Student: The target is a glutaredoxin domain-containing protein from Pentapetalae, and the binder is a nanobody, numbered here sequentially along its chain.
Target sequence: MERISEMVSDNPVVIFSKSSCWVSHSIKSLLYGLGANLTVYDLDLITGGYEIEQALRPLGHSPTVPAVFIGGDFAGGAKEIVTLHVNGSLISKL
Starting nanobody: QVQLVESGGGVVQTGDSLMLSCTVSGHIYSIDAGGWFRQTPRKQREFVAAIWDPGDAEIYGNSVKGRFTVSRDNAKNMVYLRMNSLKPEDTAVYFCAVEASVYTGGGTLKELSYWGQGTQVTVSS

The two are predicted to dock like this:
Amino acid sequence: MERISEMVSDNPVVIFSKSSCWVSHSIKSLLYGLGANLTVYDLDLITGGYEIEQALRPLGHSPTVPAVFIGGDFAGGAKEIVTLHVNGSLISKL
Amino acid sequence: QVQLVESGGGVVQTGDSLMLSCTVSGHIYSIDAGGWFRQTPRKQREFVAAIWDPGDAEIYGNSVKGRFTVSRDNAKNMVYLRMNSLKPEDTAVYFCAVEASVYTGGGTLKELSYWGQGTQVTVSS
């Protein structure tokens, strides 16, 4: 968790993803299209990615990736981000 | 085994409409999300559209927004892409993808990703 806190504190919008995950690609595309200053961590491509994935599990979203943080706060996984978008709340949080 | 088969591709003229279908077969519990990607001759894969379980929420890539509509029919395990006002730059191989939950002997497995083989769409000037 301490490493995750540093990663999400240093960057305005952070997504934890996997490079082979089409769901992550759709959420990245949504966020880029809304103008987010998005930082991507592909957990299958970085050192310690497995440990980060394990630390994300207690947040209770499914699947564990993508996981999106905005302003250092957990905003949700794919379903939660899509729900925020549909109800008009996502753009205002960016 | 779960299989995705795209259909509806072909050669059309600028300004035409076309509908792609993605048939999902196999021992599945549900389709949680469906999506479309395209790959051009430059080998750049581009997100086109996705439709999500919560309220059939639709997400579009910027280059197709306003022209394309993604939809699905869960009773038939189908995902669709309606493409209107086609342009030569829409020429690509279009791939469908799904996140599905599948039956197992002891329950369901969730969030399994599957890809189709692709269908060619060519838009002439």
Structures and outcomes alike are computed by a prediction model, not measured. The first candidate makes one swap in CDR2, Asp53 to Asn. How does it fare against the starting design, our first incumbent?

Tutor: It scores level with the incumbent, which stays. The binder's Asp53 only grazes the target's Lys79, and Asn53 makes no steady contact at all. The negative charge was probably contributing little from there.

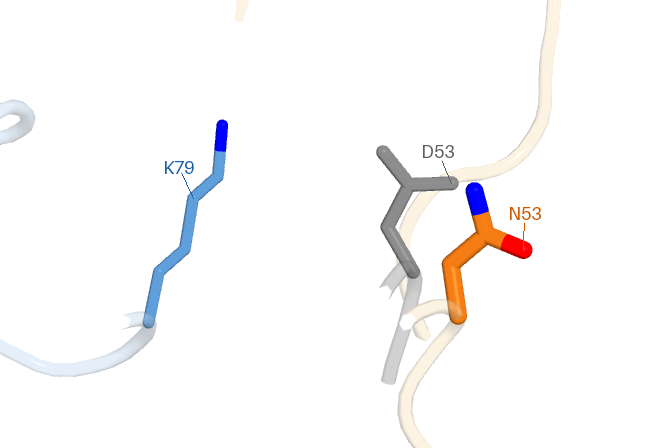
Close-up of Asp53 to Asn near the target's Lys79, with the old side chain gray, the new one orange and the target blue. Each close-up shows one of several predicted models, with close polar atoms joined by dashes; the text follows the consensus of the predictions, so the two can differ.

Student: What about Glu99 to Ile, in CDR3?

Tutor: Nothing separates the two in the prediction, so the incumbent is kept. Glu99 lies against the target's Trp22 and Val23, and Ile99 covers the same pair. The binder's Ser113 also picks up a hydrogen bond to Trp22, with no visible benefit to the score. This spot seems to accept either an acidic or a greasy side chain.

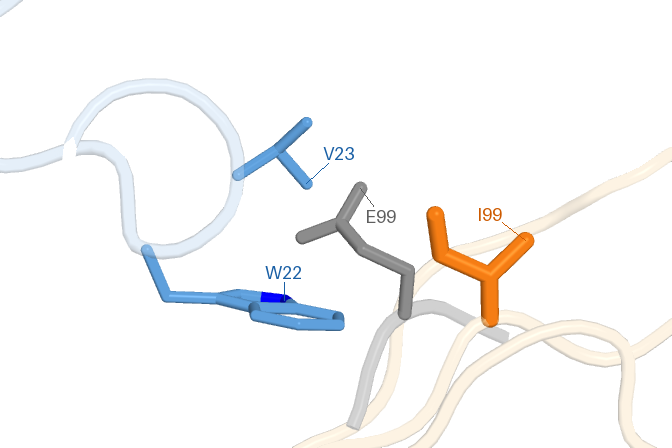
Close-up of Glu99 to Ile beside the target's Trp22 and Val23.

Student: One position earlier in CDR3, a candidate turns Val98 to Pro. What happens?

Tutor: It comes out behind, and the incumbent stays. Val98 uses its backbone, not its side chain, to hydrogen-bond with the target's Trp22. Proline's ring restricts the backbone, which may disturb that bond. The model doesn't settle on a trustworthy placement for this variant, so its new contacts can't be read.

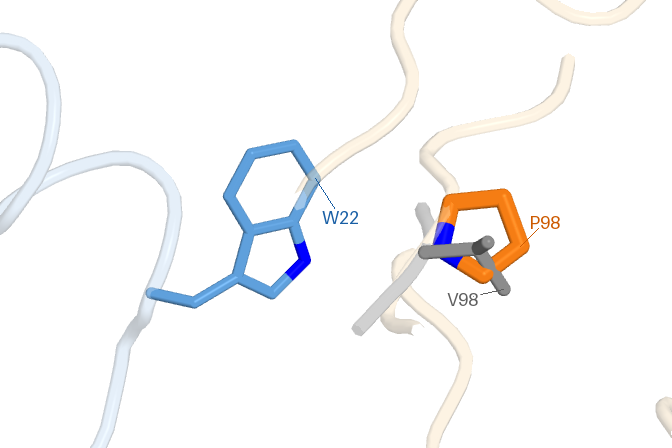
Close-up of Val98 to Pro beside the target's Trp22.

Student: Back in CDR2, the swap is Trp52 to Asn. Better or worse?

Tutor: Far behind in the prediction, so it is dropped. In the incumbent, Trp52 spreads over the target's Val23, Ala78 and Val82. Asn is small and polar, likely a poor replacement on such a greasy patch, and the predicted placement is no longer reliable.

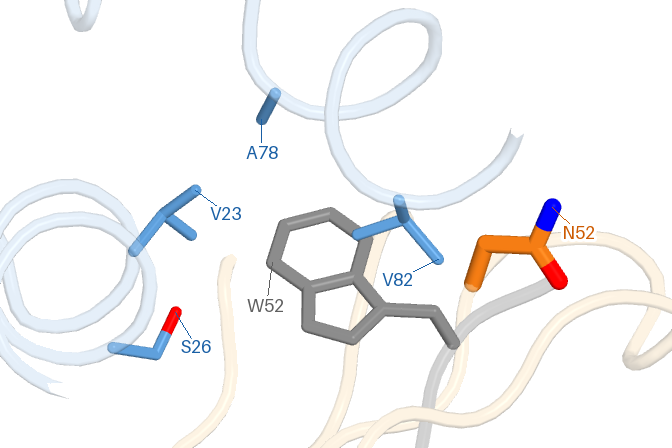
Close-up of Trp52 to Asn, with the target's Val23, Ser26, Ala78 and Val82.

Student: Now three swaps arrive together: Trp52 to Tyr in CDR2, with Ser101 to Glu and Ser113 to Ala in CDR3. Do they help?

Tutor: Yes, this candidate comes out ahead and becomes the new incumbent. Tyr52 still touches the target's Val82 and adds a hydrogen bond to its Ser26, while giving up Val23 and Ala78. Glu101 reaches nothing steadily, and Ala113 grazes Trp22 just as the serine did. Tyrosine's mix of ring and hydroxyl suits a site that is part greasy, part polar, but the three swaps came as a set, so none can be credited alone.

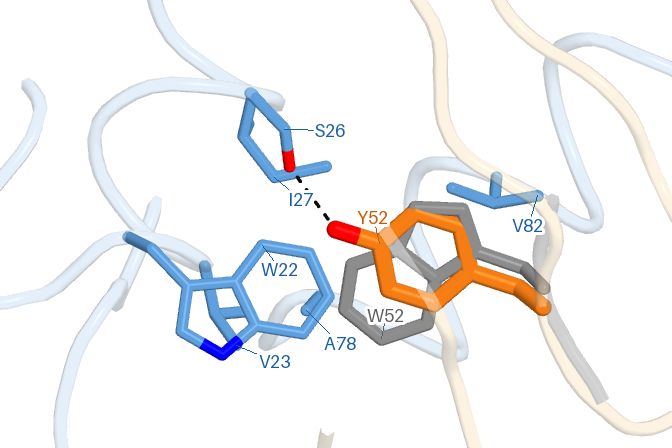
Close-up of Trp52 to Tyr, with the target's Trp22, Val23, Ser26, Ile27, Ala78 and Val82.

Student: In CDR1, Gly34 to Arg. Does a long, charged side chain pay there?

Tutor: No, it scores below the incumbent, which remains. Arg34 merely skims the target's Trp22, as glycine did. Elsewhere the binder's Asp32 gains a salt bridge with Lys79, while Ala57 loses its contact with Val86. Those mixed changes don't explain the drop.

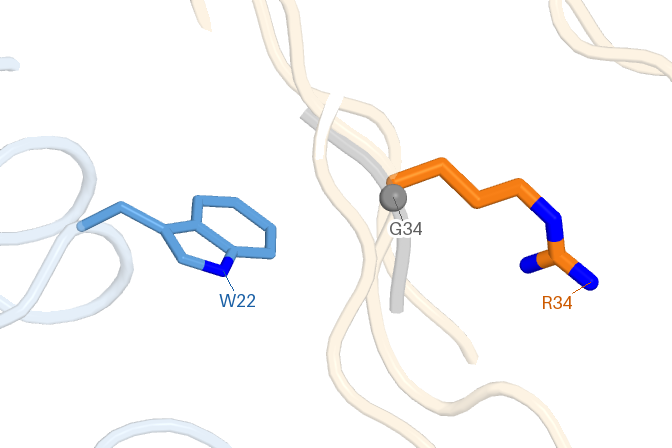
Close-up of Gly34 to Arg near the target's Trp22.

Student: Pro54 to Ile, in CDR2?

Tutor: This one scores above the incumbent and replaces it. Pro54 had no steady partner on the target, whereas Ile54 settles against Lys79, Val82 and Thr83. Ala57 loses its touch on Val86. The likely gain is a greasy side chain covering a helix surface that had been left open.

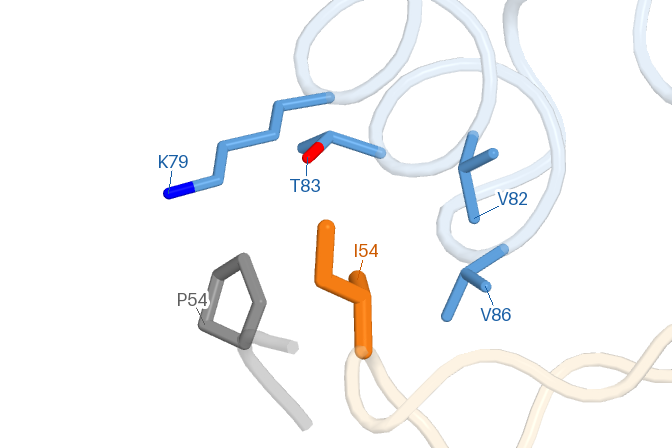
Close-up of Pro54 to Ile, with the target's Lys79, Val82, Thr83 and Val86.

Student: With Lys79 so close, would Ile54 to Glu do better still?

Tutor: It falls behind, so Ile54 stays. Glu54 does form a salt bridge with the target's Lys79, but it gives up Val82 and Thr83. The new charge pair apparently doesn't repay the lost greasy contact.

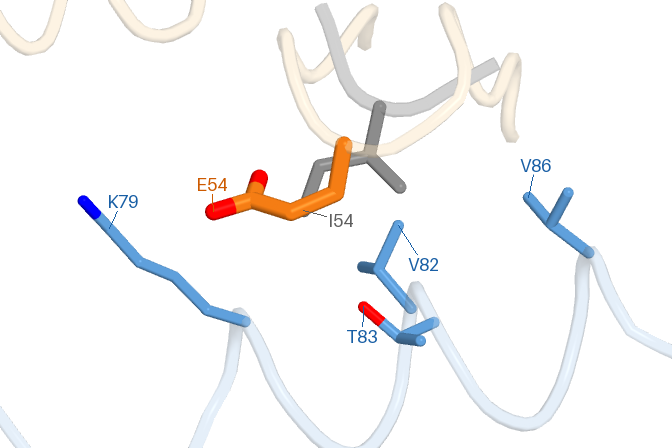
Close-up of Ile54 to Glu, with the target's Lys79, Val82, Thr83 and Val86.

Student: Position 52 again: Tyr52 to Asn. Can a smaller polar residue manage now?

Tutor: It scores far below the incumbent, and Tyr52 is retained. Tyr52 bonds to the target's Ser26 and rests on Val82. Asparagine is polar too, but it lacks the ring, which seems to matter. The model again gives no dependable placement for the variant.

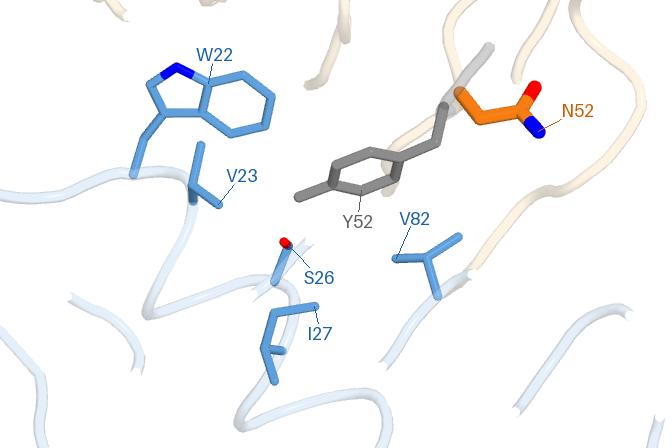
Close-up of Tyr52 to Asn, with the variant laid onto the earlier pose near the target's Trp22, Val23, Ser26, Ile27 and Val82.

Student: Another set of three: Gly34 to Val and Gly35 to Ile in CDR1, plus Ile54 to Leu in CDR2. What does the model say?

Tutor: It puts them far behind, and the incumbent stands. Leu54 keeps the target's Lys79 and Val82 but loses Thr83. Ile35 now presses on Trp22, which Gly35 only brushed, and Val98's backbone bond to Trp22 disappears. Extra bulk in CDR1 may be shifting the loops, though the swaps can't be judged separately.

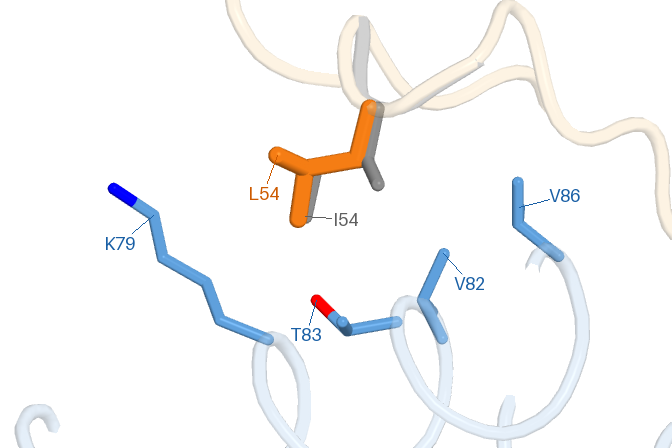
Close-up of Ile54 to Leu, with the target's Lys79, Val82, Thr83 and Val86.

Student: A gentler step in CDR1, then: Ala33 to Val?

Tutor: The scores are about even, so the incumbent is kept. Both side chains lie on the target's Trp22. Around them, Asp32 gains a salt bridge with Lys79 and Glu99 gains Trp22 and Val23, while Val98's backbone bond and Tyr114's hydrogen bonds to the backbones of Ser20 and Trp22 are lost. Gains and losses may simply offset each other.

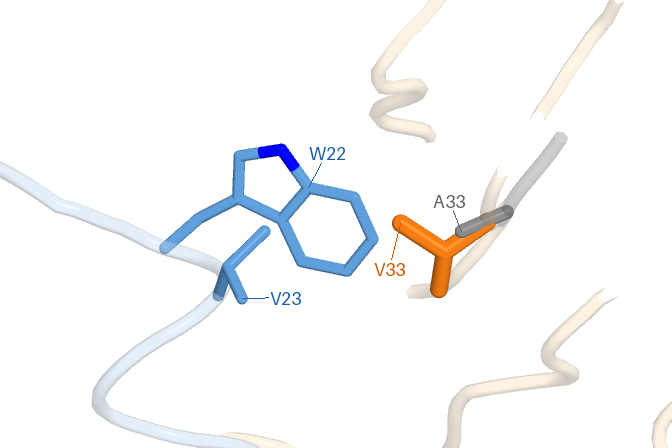
Close-up of Ala33 to Val, with the target's Trp22 and Val23.

Student: And Ala33 to Ile, Gly35 to Met and Tyr52 to Leu, all in one candidate?

Tutor: Far behind, so nothing is carried forward. The nanobody is predicted to sit differently on the target. Ile33 leaves Trp22 and just grazes Leu30, Met35 meets Val82 and Val86, and Leu52 touches Ser26 but cannot hydrogen-bond to it through its side chain. With three swaps and a moved pose, the cause can't be isolated.

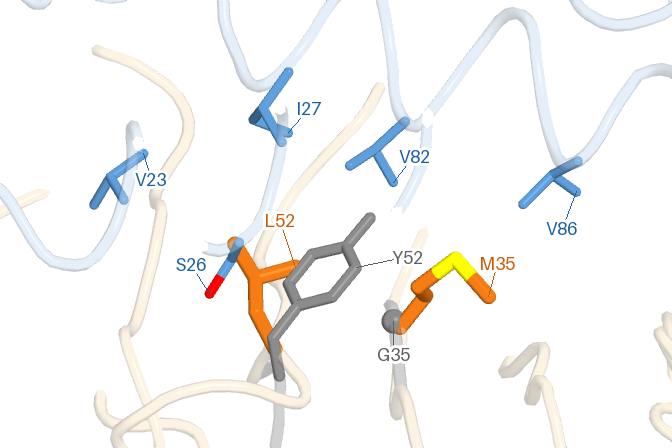
Close-up of Tyr52 to Leu and Gly35 to Met, with the old binder laid onto the new pose and the target's Val23, Ser26, Ile27, Val82 and Val86.

Student: Here Ala57 to Asp and Ile59 to Thr in CDR2 join Val98 to Phe in CDR3. Is that tolerated?

Tutor: It isn't; the candidate scores far below the incumbent, which stays. Before the swaps, Ala57 brushes the target's Val82 and Val86, Ile59 sits on Ser29 and Leu30, and Val98 makes its backbone bond to Trp22. No reliable placement emerges afterward. Making two greasy CDR2 positions more polar may hurt, but the Phe98 swap is tangled up with them.

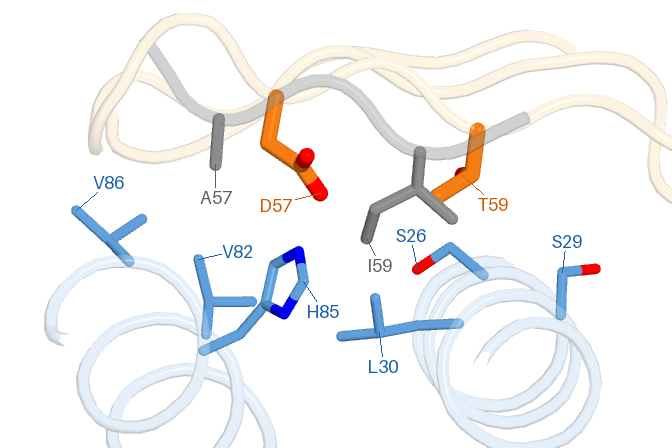
Close-up of Ile59 to Thr and Ala57 to Asp, with the target's Ser26, Ser29, Leu30, Val82, His85 and Val86.

Student: Glu111 to Pro, late in CDR3. Is proline any more welcome here?

Tutor: It is: the candidate comes out ahead and becomes the incumbent. Glu111 touched the target's Ser62 and Pro63 in the starting design, but had no steady contact in the latest incumbent. Pro111 rests on Pro63. Glu99 now reaches Val23 and Pro63, and Asp32 pairs with Lys79, although Tyr114 loses its contacts with Ser20 and Trp22. A compact, greasy residue probably suits the target's proline better than a charged one.

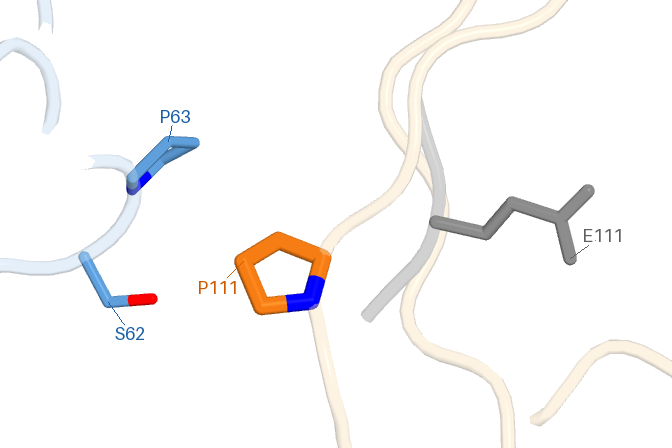
Close-up of Glu111 to Pro, with the old binder laid onto the new pose beside the target's Ser62 and Pro63.

Student: Ala97 to Met, also in CDR3. Does a bigger side chain grip better?

Tutor: The model places it behind, so Ala97 stays. Alanine and methionine both lie against the target's Trp22, so no contact is obviously lost. Perhaps the longer side chain is harder to accommodate there.

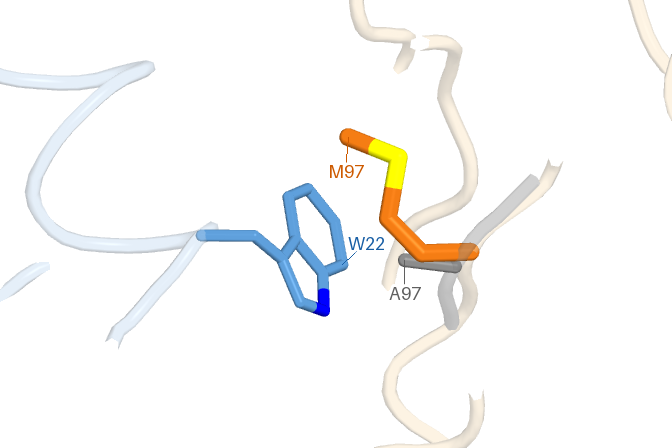
Close-up of Ala97 to Met beside the target's Trp22.

Student: Gly34 to Ser, a small change in CDR1?

Tutor: It makes no real difference to the score, and the incumbent is kept. Ser34 skims the target's Trp22 much as glycine does, so there is little new contact to reward.

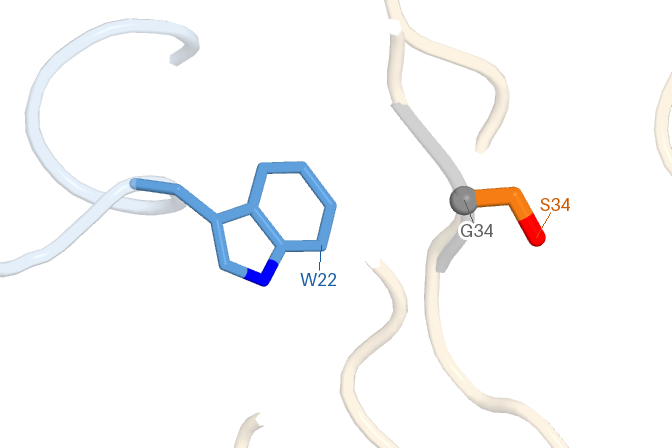
Close-up of Gly34 to Ser near the target's Trp22.

Student: What if Gly34 goes to Tyr while, in CDR3, Glu99 goes to Leu and Glu101 to Asp?

Tutor: That trio ranks level with the incumbent, which stays. Tyr34 still only brushes the target's Trp22, and Leu99 covers Val23 and Pro63 just as Glu99 did. Glu101 has by now formed a salt bridge with Lys79, and the shorter Asp101 loses it. That loss brings no net penalty here, though another swap could be masking it.

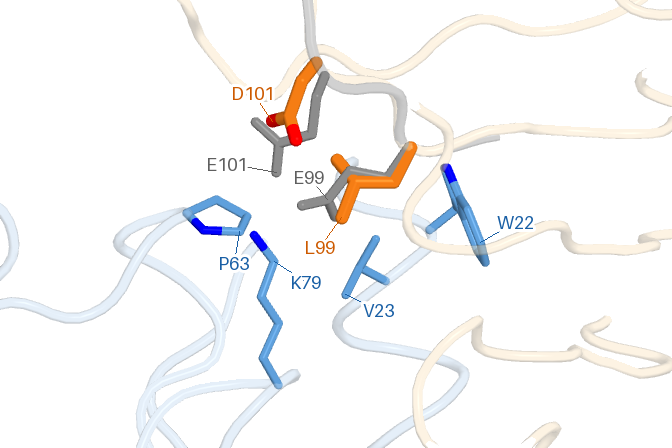
Close-up of Glu99 to Leu and Glu101 to Asp, with the target's Trp22, Val23, Pro63 and Lys79.

Student: Tyr52 to Trp restores the original residue in CDR2, alongside Gly34 to Ala and Glu101 to Asp. Does that pay off?

Tutor: It comes out behind, and Tyr52 remains. Trp52 touches more of the target, namely Val23, Ala78, Lys79 and Val82, but loses the hydrogen bond to Ser26. Asp101 drops the salt bridge with Lys79, and both Glu99 and Pro111 let go of Pro63. The result fits a preference for Tyr52 without proving it, since three swaps came together.

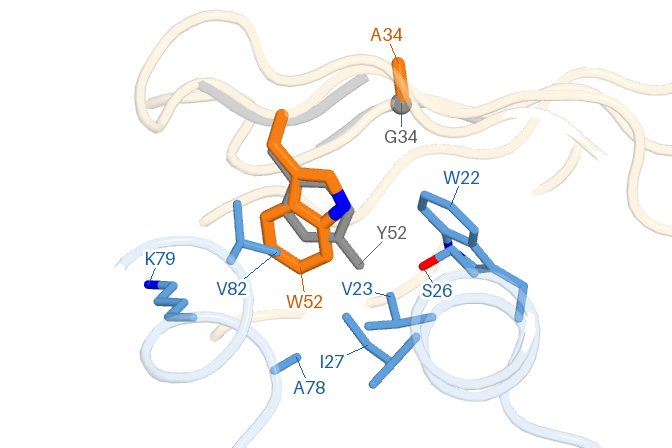
Close-up of Tyr52 to Trp and Gly34 to Ala, with the target's Trp22, Val23, Ser26, Ile27, Ala78, Lys79 and Val82.

Student: Ile54 to Phe, then. Would an aromatic ring do more in CDR2?

Tutor: Quite the opposite: it lands far behind, and Ile54 stays. Phe54 keeps the target's Lys79 and Val82 but loses Thr83. Asp32's salt bridge with Lys79 goes too, as do Ile59's contact with Ser29 and Glu99's with Pro63. The larger, flat ring probably fits this spot less well than isoleucine.

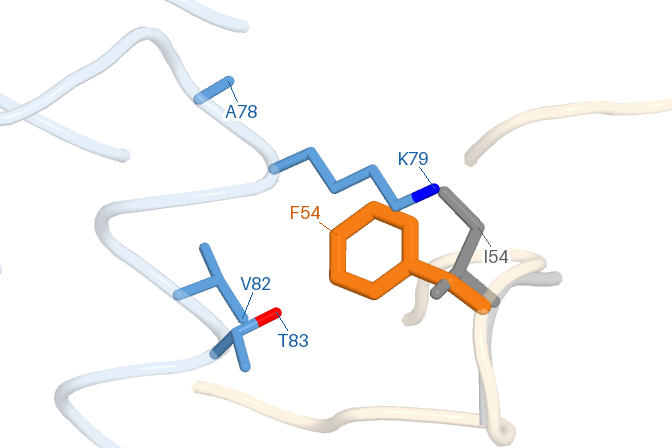
Close-up of Ile54 to Phe, with the old binder laid onto the new pose and the target's Ala78, Lys79, Val82 and Thr83.

Student: So which design stands at the end?

Tutor: The one carrying Trp52 to Tyr, Pro54 to Ile, Ser101 to Glu, Glu111 to Pro and Ser113 to Ala. It scores far above the starting design, with a confidently predicted interface.
Final nanobody: QVQLVESGGGVVQTGDSLMLSCTVSGHIYSIDAGGWFRQTPRKQREFVAAIYDIGDAEIYGNSVKGRFTVSRDNAKNMVYLRMNSLKPEDTAVYFCAVEAEVYTGGGTLKPLAYWGQGTQVTVSS

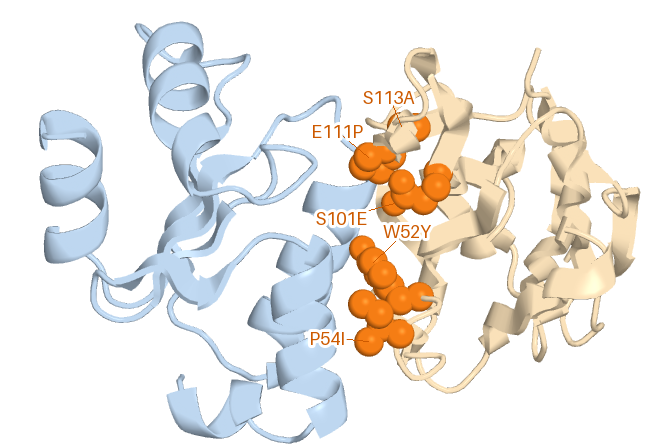
The whole final complex, with the target pale blue, the nanobody pale orange and the side chains that differ from the start shown as orange spheres.

Student: What does this target want from a binder?

Tutor: The predictions favor greasy and aromatic cover over the target's helices, with polar contacts placed around it. Trp22 is the hub: the binder's Ala33, Phe37, Ala97 and Trp115 lie against it, and Val98 adds its backbone bond. Position 97 favors a small residue, position 33 takes Ala or Val about equally, and proline at 98 is best avoided.

In CDR2, position 52 wants an aromatic residue. Asn fails badly there in both settings, and Tyr, which can also bond to Ser26, looks preferable to Trp, though that comparison always came with other swaps. Position 54 favors Ile against Lys79, Val82 and Thr83; Glu and Phe both fall behind, and Leu was tried only in company. Ile59 covers Ser26, Ser29 and Leu30, and is best left greasy, though its one test was also a mixed one.

At the edge, Pro111 suits Pro63. Acidic Asp32 and Glu101 can pair with Lys79, but that looks like a supplement, not a substitute for greasy contact. Position 99 is tolerant, and position 34 gains nothing from any residue tried. The broad caution is against trading buried greasy contact for charge, or adding bulk where the fit is already close.